# A helical minibinder against a bacterial DNA ligase

The binder covered a surface of bacterial DNA ligase made mostly of loops, where exposed backbone groups lay beside an arginine and two lysines on adjoining helices. Every structure and effect described here was predicted, and none rests on a binding measurement.

Target sequence: MEAYGVNMESKEQPLGSRFEGMTFVVTGTLPTLERKEAAALIEQQGGKVSGSVSKKTSMVLAGENAGSKLTKARELGIQVISEKELLDMLI

Starting binder sequence: SNLELIRRYYEGIKRIVEKGKIQLGQNIFDNIQDYFAPLGDPEVEKLLFDLYEEFDKLARKVRNQ

Backbone model:
Amino acid sequence: MEAYGVNMESKEQPLGSRFEGMTFVVTGTLPTLERKEAAALIEQQGGKVSGSVSKKTSMVLAGENAGSKLTKARELGIQVISEKELLDMLI
Amino acid sequence: SNLELIRRYYEGIKRIVEKGKIQLGQNIFDNIQDYFAPLGDPEVEKLLFDLYEEFDKLARKVRNQ
Repeated sequence: MEAYGVNMESKEQPLGSRFEGMTFVVTGTLPTLERKEAAALIEQQGGKVSGSVSKKTSMVLAGENAGSKLTKARELGIQVISEKELLDMLI
Repeated sequence: SNLELIRRYYEGIKRIVEKGKIQLGQNIFDNIQDYFAPLGDPEVEKLLFDLYEEFDKLARKVRNQ
């Protein structure tokens, strides 16, 4: 890699830290992942999974039949993502 | 106890979802979480997480029928 002013900085974060300091809430039924599988992927990247949406929530991962957690996310300005968007972040 | 009350609520949710009413079951579960989770009881939080894992499995099974 470079040693001076030439930087070939990777735009990807290392595996195991992409969600460090982030808290997710999972709601509804995801297309392919079970909730525990999605939680494991998030936790493998240093994230936390919580059962309740709060101001500390970083993202809401929403599947089909997502409930009032989407409403709360909108009220607090929290980003809502799909399973596809989660998986795209892990590439 | 709060744990027993949550379990009884969950039995009702299971019956609702087993009838195919997944959205209604989810909304009721969300209401339970909104009421009990802020109390800050670790045993309640663990139960709610465990029951949501069960809920997810049931909802997925019903969706695939």

The 65-residue binder used two helices. Helix 2 lay along target residues Asn65 to Lys69, while helix 3 followed target residues Thr29 to Lys36. Each step made substitutions in the parent sequence, meaning the best design up to that point.

## Helix 2 and the target's Asn65–Lys69 segment

Step 1. Once Asp30→Gly/Lys57→Ser was introduced, the design became a weaker binder in the prediction. Asp30 had hydrogen-bonded to target Ser68 and formed a salt bridge with Lys69, while Lys57, on helix 3, had sat near the like-charged target Lys36. The variant had no reliable pose. Glycine removes the carboxylate and tends to loosen helices, a plausible cause, though the substitutions were not separated.

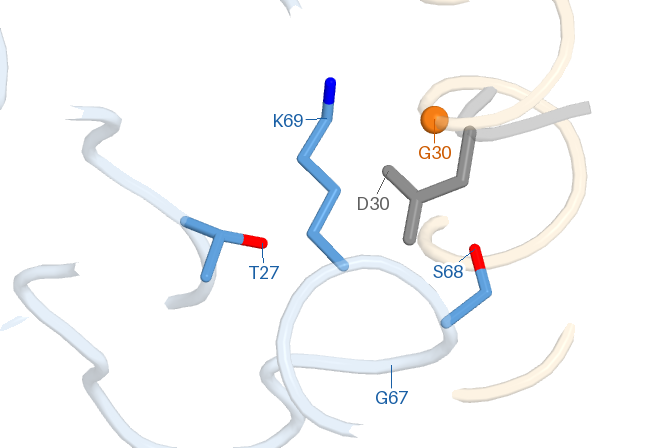
Asp30→Gly beside target Ser68 and Lys69, with the old side chain in gray, the new residue in orange and the target's residues in blue. These views use one predicted model apiece and draw its polar contacts as dashes; some don't hold up in repeat predictions, and the text doesn't count them.

Step 2. With Gln23→Asp, the binder was expected to bind less tightly. This helix 2 glutamine had rested against target Asn65 and hydrogen-bonded to the backbone of Asn65 and Ala66. Aspartate is shorter and its side chain cannot donate a hydrogen bond, which may explain why the complex became uncertain.

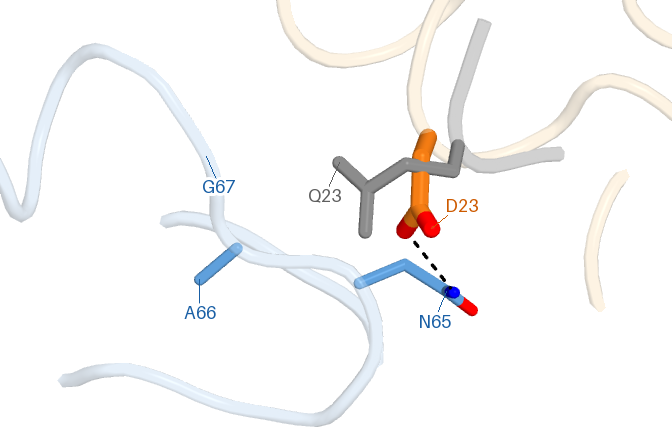
Gln23→Asp beside target Asn65, Ala66 and Gly67.

## Helix 3 and the target's Thr29–Lys36 segment

Step 3. Introduced into the binder, Asp56→Ile/Arg60→Tyr gave a predicted affinity that was compromised. Asp56 had hydrogen-bonded to the backbone of target Arg35. Arg60 had done the same at target Leu30 and Leu33 while lying against Thr29 and Glu34. No dependable pose remained, perhaps because the more hydrophobic pair served those backbone groups poorly.

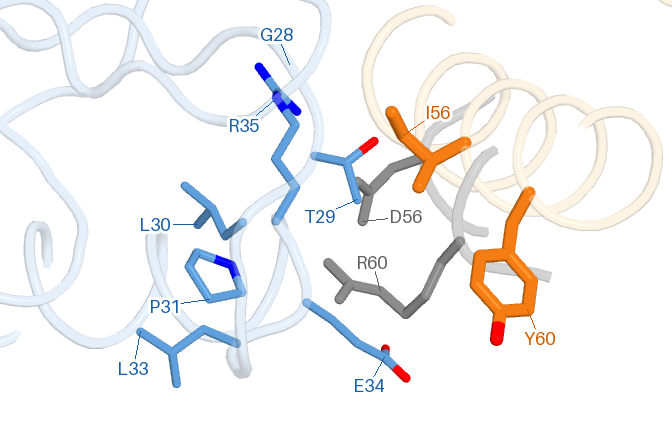
Asp56→Ile/Arg60→Tyr with target Thr29, Leu30, Leu33, Glu34 and Arg35.

Step 4. In the Lys57→Glu/Arg60→Gln variant, the modelled interaction with the target was weakened, and the binder could not be placed with confidence. Glutamate should have eased repulsion from target Lys36, so any such benefit was probably outweighed by losing arginine's reach to the target backbone.

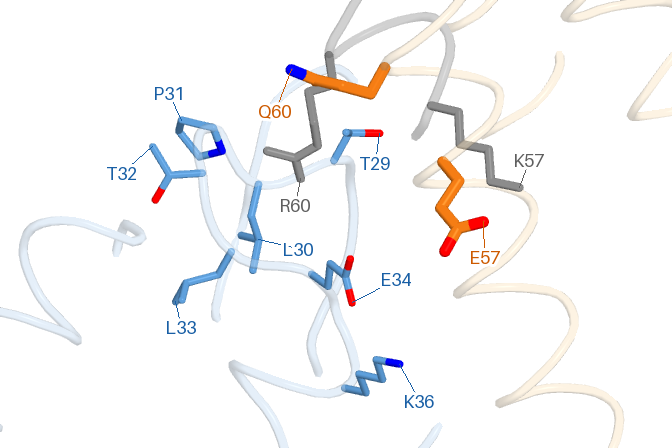
Lys57→Glu/Arg60→Gln with target Leu30, Leu33, Glu34 and Lys36.

Step 5. For Gln26→Arg/Glu53→Leu, the computed call was worse. Gln26, on helix 2, had hydrogen-bonded to the backbone of target Gly28, and Glu53 had formed a salt bridge with target Arg35 while touching Lys36. With both changed and the pose unresolved, the loss could not be assigned to either.

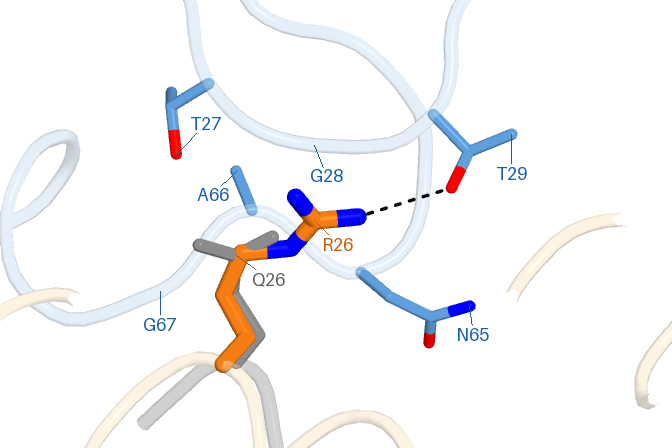
Gln26→Arg among target Thr27, Gly28, Asn65 and Gly67.

Step 6. In silico, the Glu53→Lys/Arg60→Glu variant's affinity declined relative to the parent sequence. No convincing complex emerged. In the parent's arrangement, lysine would have faced the positive target Arg35 and Lys36, and glutamate could not have donated arginine's hydrogen bonds to the backbone, so either charge reversal might have hurt.

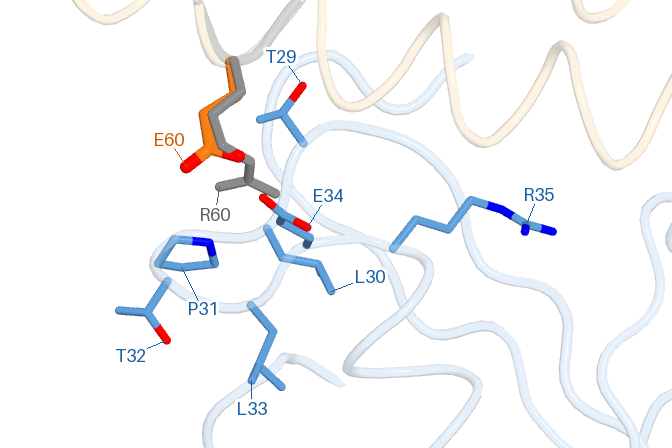
Arg60→Glu, laid onto the earlier design's pose, beside target Leu30, Leu33 and Glu34.

Step 7. Once Asp56→His was made, the design became a weaker predicted binder, with no well-defined placement. This substitution isolated position 56 and suggested that a small carboxylate suited the backbone of target Arg35 better than a bulkier, largely neutral ring.

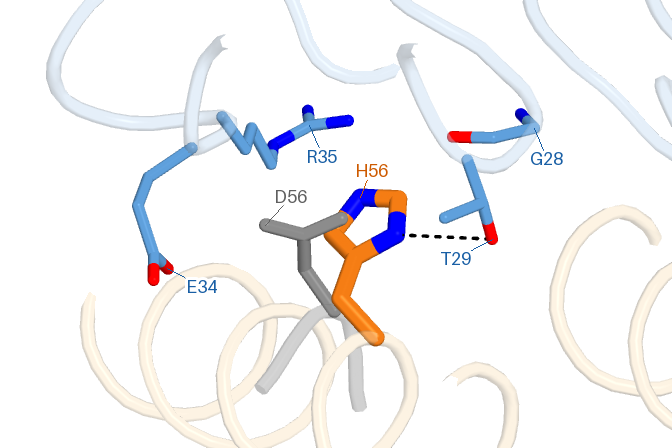
Asp56→His beside target Gly28, Thr29, Glu34 and Arg35.

Step 8. With Asp34→Ser/Asp56→Glu, binding was expected to be less tight. Binder Asp34, on helix 2, had made no lasting target contact, and the variant's pose was uncertain. Glutamate kept the charge at position 56 but added a methylene, hinting that length mattered at the target Arg35 backbone, although the serine may also have contributed.

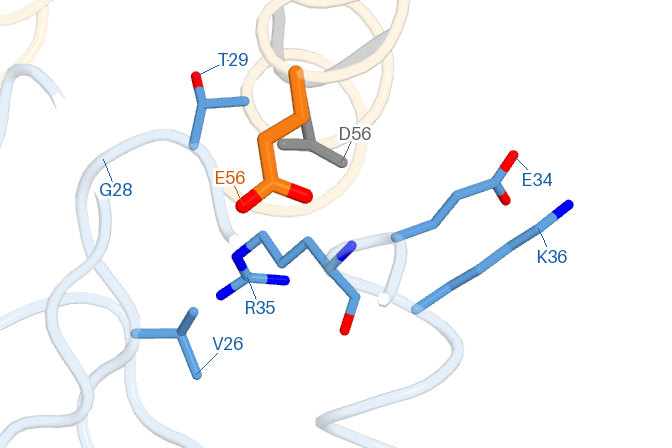
Asp56→Glu, laid onto the earlier design's pose, near target Glu34, Arg35 and Lys36.

## The end of helix 3 near target Thr29

Step 9. Placed in the binder, Ala59→Phe gave a computed affinity that was roughly conserved. Alanine had only grazed target Thr29, whereas the ring lay against Thr29, Glu64 and Asn65. Binder Gln33 and Phe49 also gained contact with target Gly51 and Lys36, respectively. However, binder Ile22 and Gln23 lost their hold on target Asn65, and Glu53 approached the like-charged target Glu34. Gains and losses apparently cancelled, and the substitution was not kept.

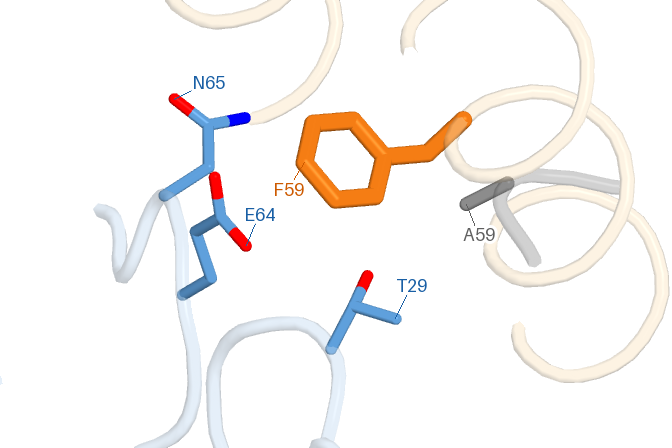
Ala59→Phe with target Thr29, Glu64 and Asn65.

Step 10. In the Arg60→Phe/Arg63→Leu variant, the predicted interaction was weakened. Both arginines had leaned on target Thr29 and hydrogen-bonded to the Leu30 backbone. Hydrophobic side chains cannot supply such bonds, a likely reason that no credible pose remained. The starting design was still the parent sequence.

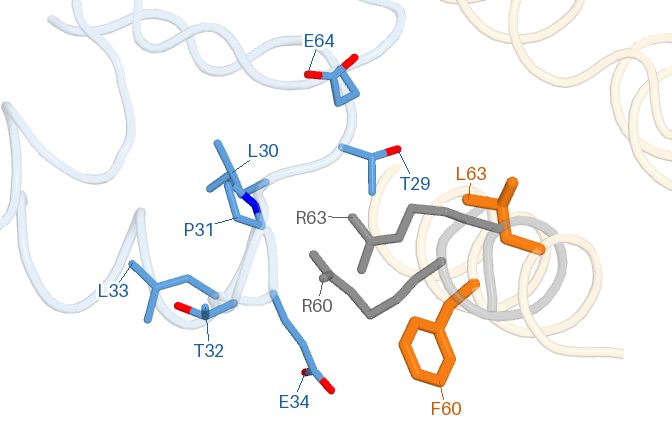
Arg60→Phe/Arg63→Leu beside target Thr29, Leu30, Pro31 and Leu33.

## Around target Arg35 and Gly28

Step 11. For Phe49→Ile/Glu53→Asn, the computed call was better. On helix 3, Phe49 had lain against target Arg35, which isoleucine only brushed, and Asn53 replaced the salt bridge to Arg35 with a hydrogen bond. These lighter contacts did not readily explain the gain, and neither substitution could be credited alone. Both entered the parent sequence.

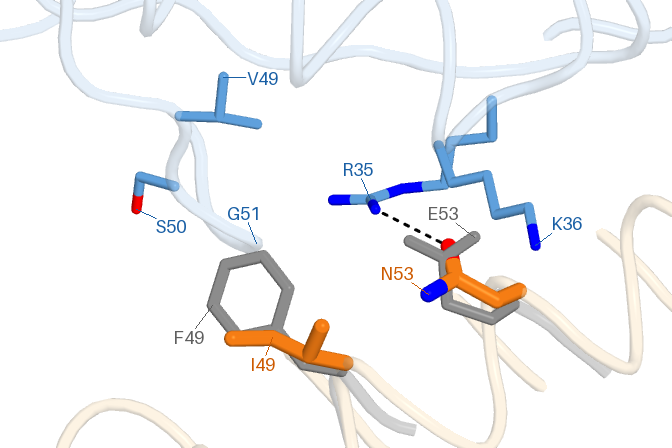
Phe49→Ile/Glu53→Asn with target Arg35, Lys36 and Gly51.

Step 12. In silico, the Gln26→Arg variant's affinity fell far below that of the new parent sequence. There, Gln26 had made only glancing contact with target Thr27, Gly28, Asn65 and Gly67, yet arginine left the binder without a reliable pose. The space between these target segments may have been unable to accept a longer, positive side chain.

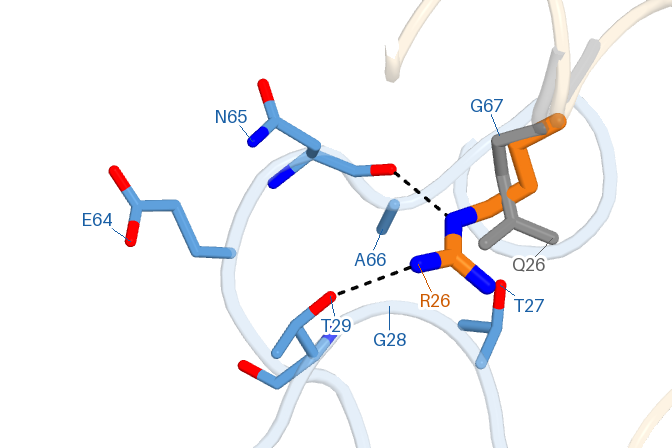
Gln26→Arg with target Thr27, Gly28, Asn65 and Gly67.

Step 13. Once Tyr52→Glu was introduced, the design became a much tighter binder in the model. The helix 3 tyrosine had rested against target Arg35. Glutamate kept that contact and added salt bridges to both Arg35 and Lys69. A carboxylate between two positive groups probably helped by linking both sides of the site, and the substitution was carried forward.

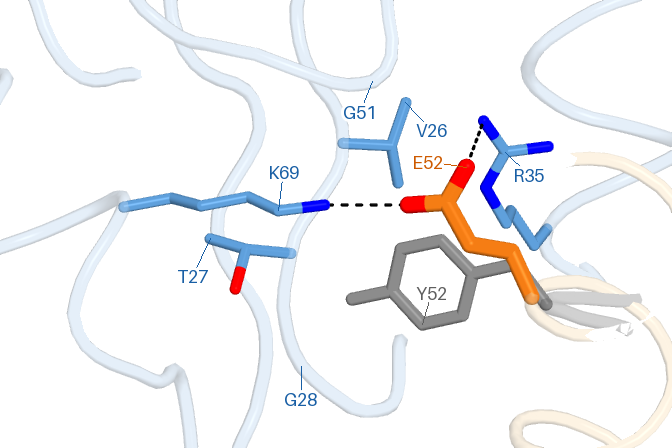
Tyr52→Glu with target Thr27, Arg35, Gly51 and Lys69.

## Helix 2 and positions outside the interface

Step 14. With Glu43→Ala/Glu54→Asp, the binder was expected to bind about as tightly. Neither helix 3 position had a persistent target contact before or after, consistent with the neutral result. The parent sequence was retained.

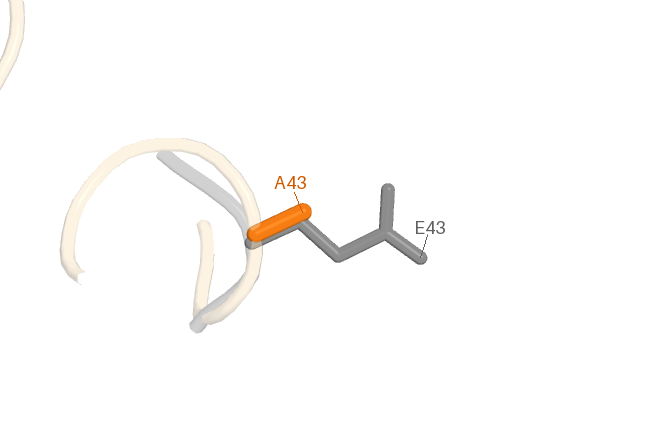
Glu43→Ala, with no target residue near enough to be drawn.

Step 15. Introduced into helix 2, Gln26→Arg/Ala37→Glu gave a predicted affinity that was severely compromised. Gln26 had skimmed the target around Gly28 and Gly67, and Ala37 had just reached target Ser52. The pose became uncertain, as it had with Arg26 alone in step 12, so the arginine may have been sufficient cause. The effect of Glu37 remained unknown.

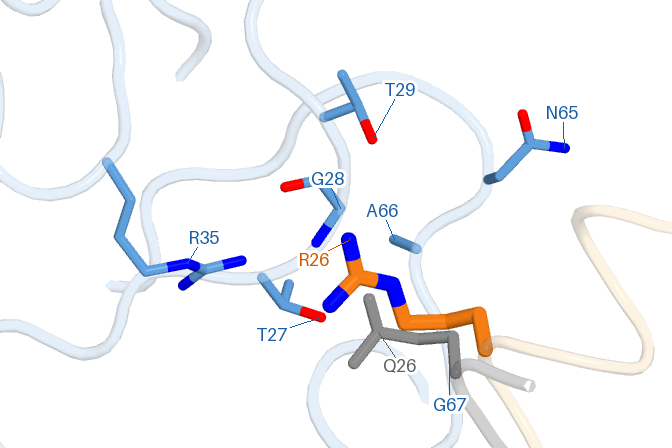
Gln26→Arg near target Gly28, Arg35, Asn65 and Gly67.

Step 16. In the Gln33→Glu variant, the modelled interaction was greatly weakened. This helix 2 glutamine had lain against target Gly51 and hydrogen-bonded to Lys69. An acid beside a lysine might seem attractive, but no dependable complex resulted. Binder Asp30 and Glu52 were already close to that lysine, so another carboxylate may have crowded negative charge together.

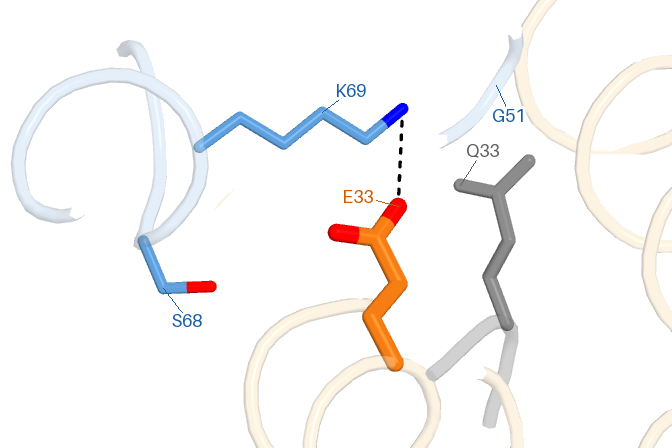
Gln33→Glu beside target Gly51, Ser68 and Lys69.

Step 17. For Glu4→Met, the computed call was far worse. Glu4, on helix 1, had no sustained contact with the target, yet the variant could not be reliably positioned. The contacts did not explain this, though an effect on the binder's own fold was possible.

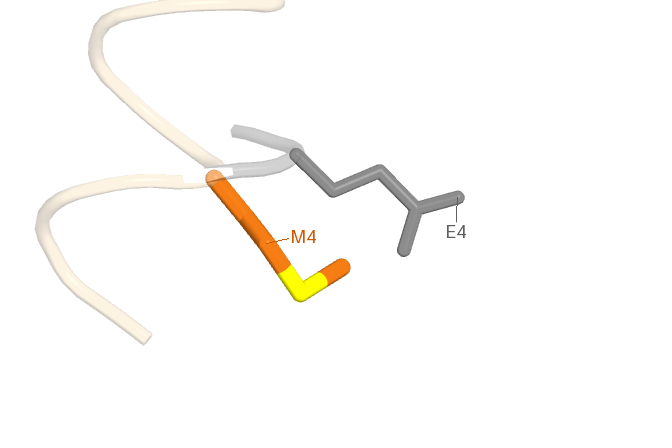
Glu4→Met, with no target residue close enough to be shown.

## The whole interface

The best design came from step 13 and carried Phe49→Ile/Tyr52→Glu/Glu53→Asn. It was predicted to bind far better than the starting design, and its interface was modelled with confidence.

Final binder sequence: SNLELIRRYYEGIKRIVEKGKIQLGQNIFDNIQDYFAPLGDPEVEKLLIDLENEFDKLARKVRNQ

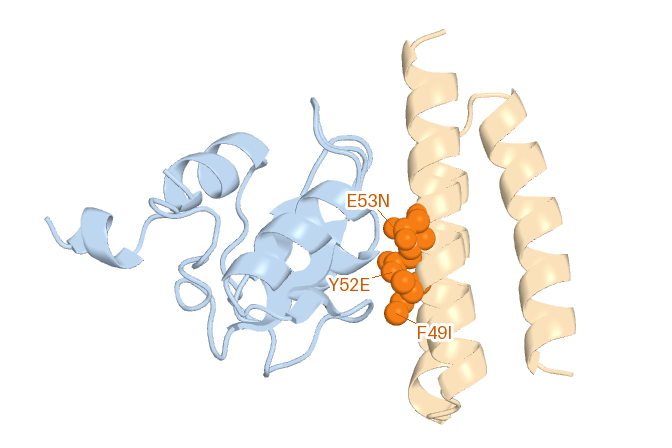
The final complex, with the target in pale blue, the binder in pale orange and the side chains that differ from the start as orange spheres.

On helix 3, the predictions favored glutamate at position 52, bridging target Arg35 and Lys69, with isoleucine at 49 and asparagine at 53 supported only as a pair. They also favored polar side chains matched to the target's backbone: a short aspartate at 56 for Arg35, and long, hydrogen-bond-donating arginines at 60 and 63 for the loop around Leu30.

On helix 2, the favored design held Ile22 and Gln23 against target Asn65 and Asp30 against target Ser68 and Lys69, with neutral glutamines at 26 and 33. Ile22 was never varied, and Asp30, Arg60 and Arg63 were changed only in pairs of substitutions, so their individual importance was less certain.

The predictions argued against acids at 23 or 33, arginine at 26, larger residues at 56, replacement of Arg60, and methionine at 4. Extra hydrophobic bulk at 59 brought no net gain. Overall, they favored a binder that satisfied the target's exposed backbone and placed its negative charges precisely beside Arg35 and Lys69.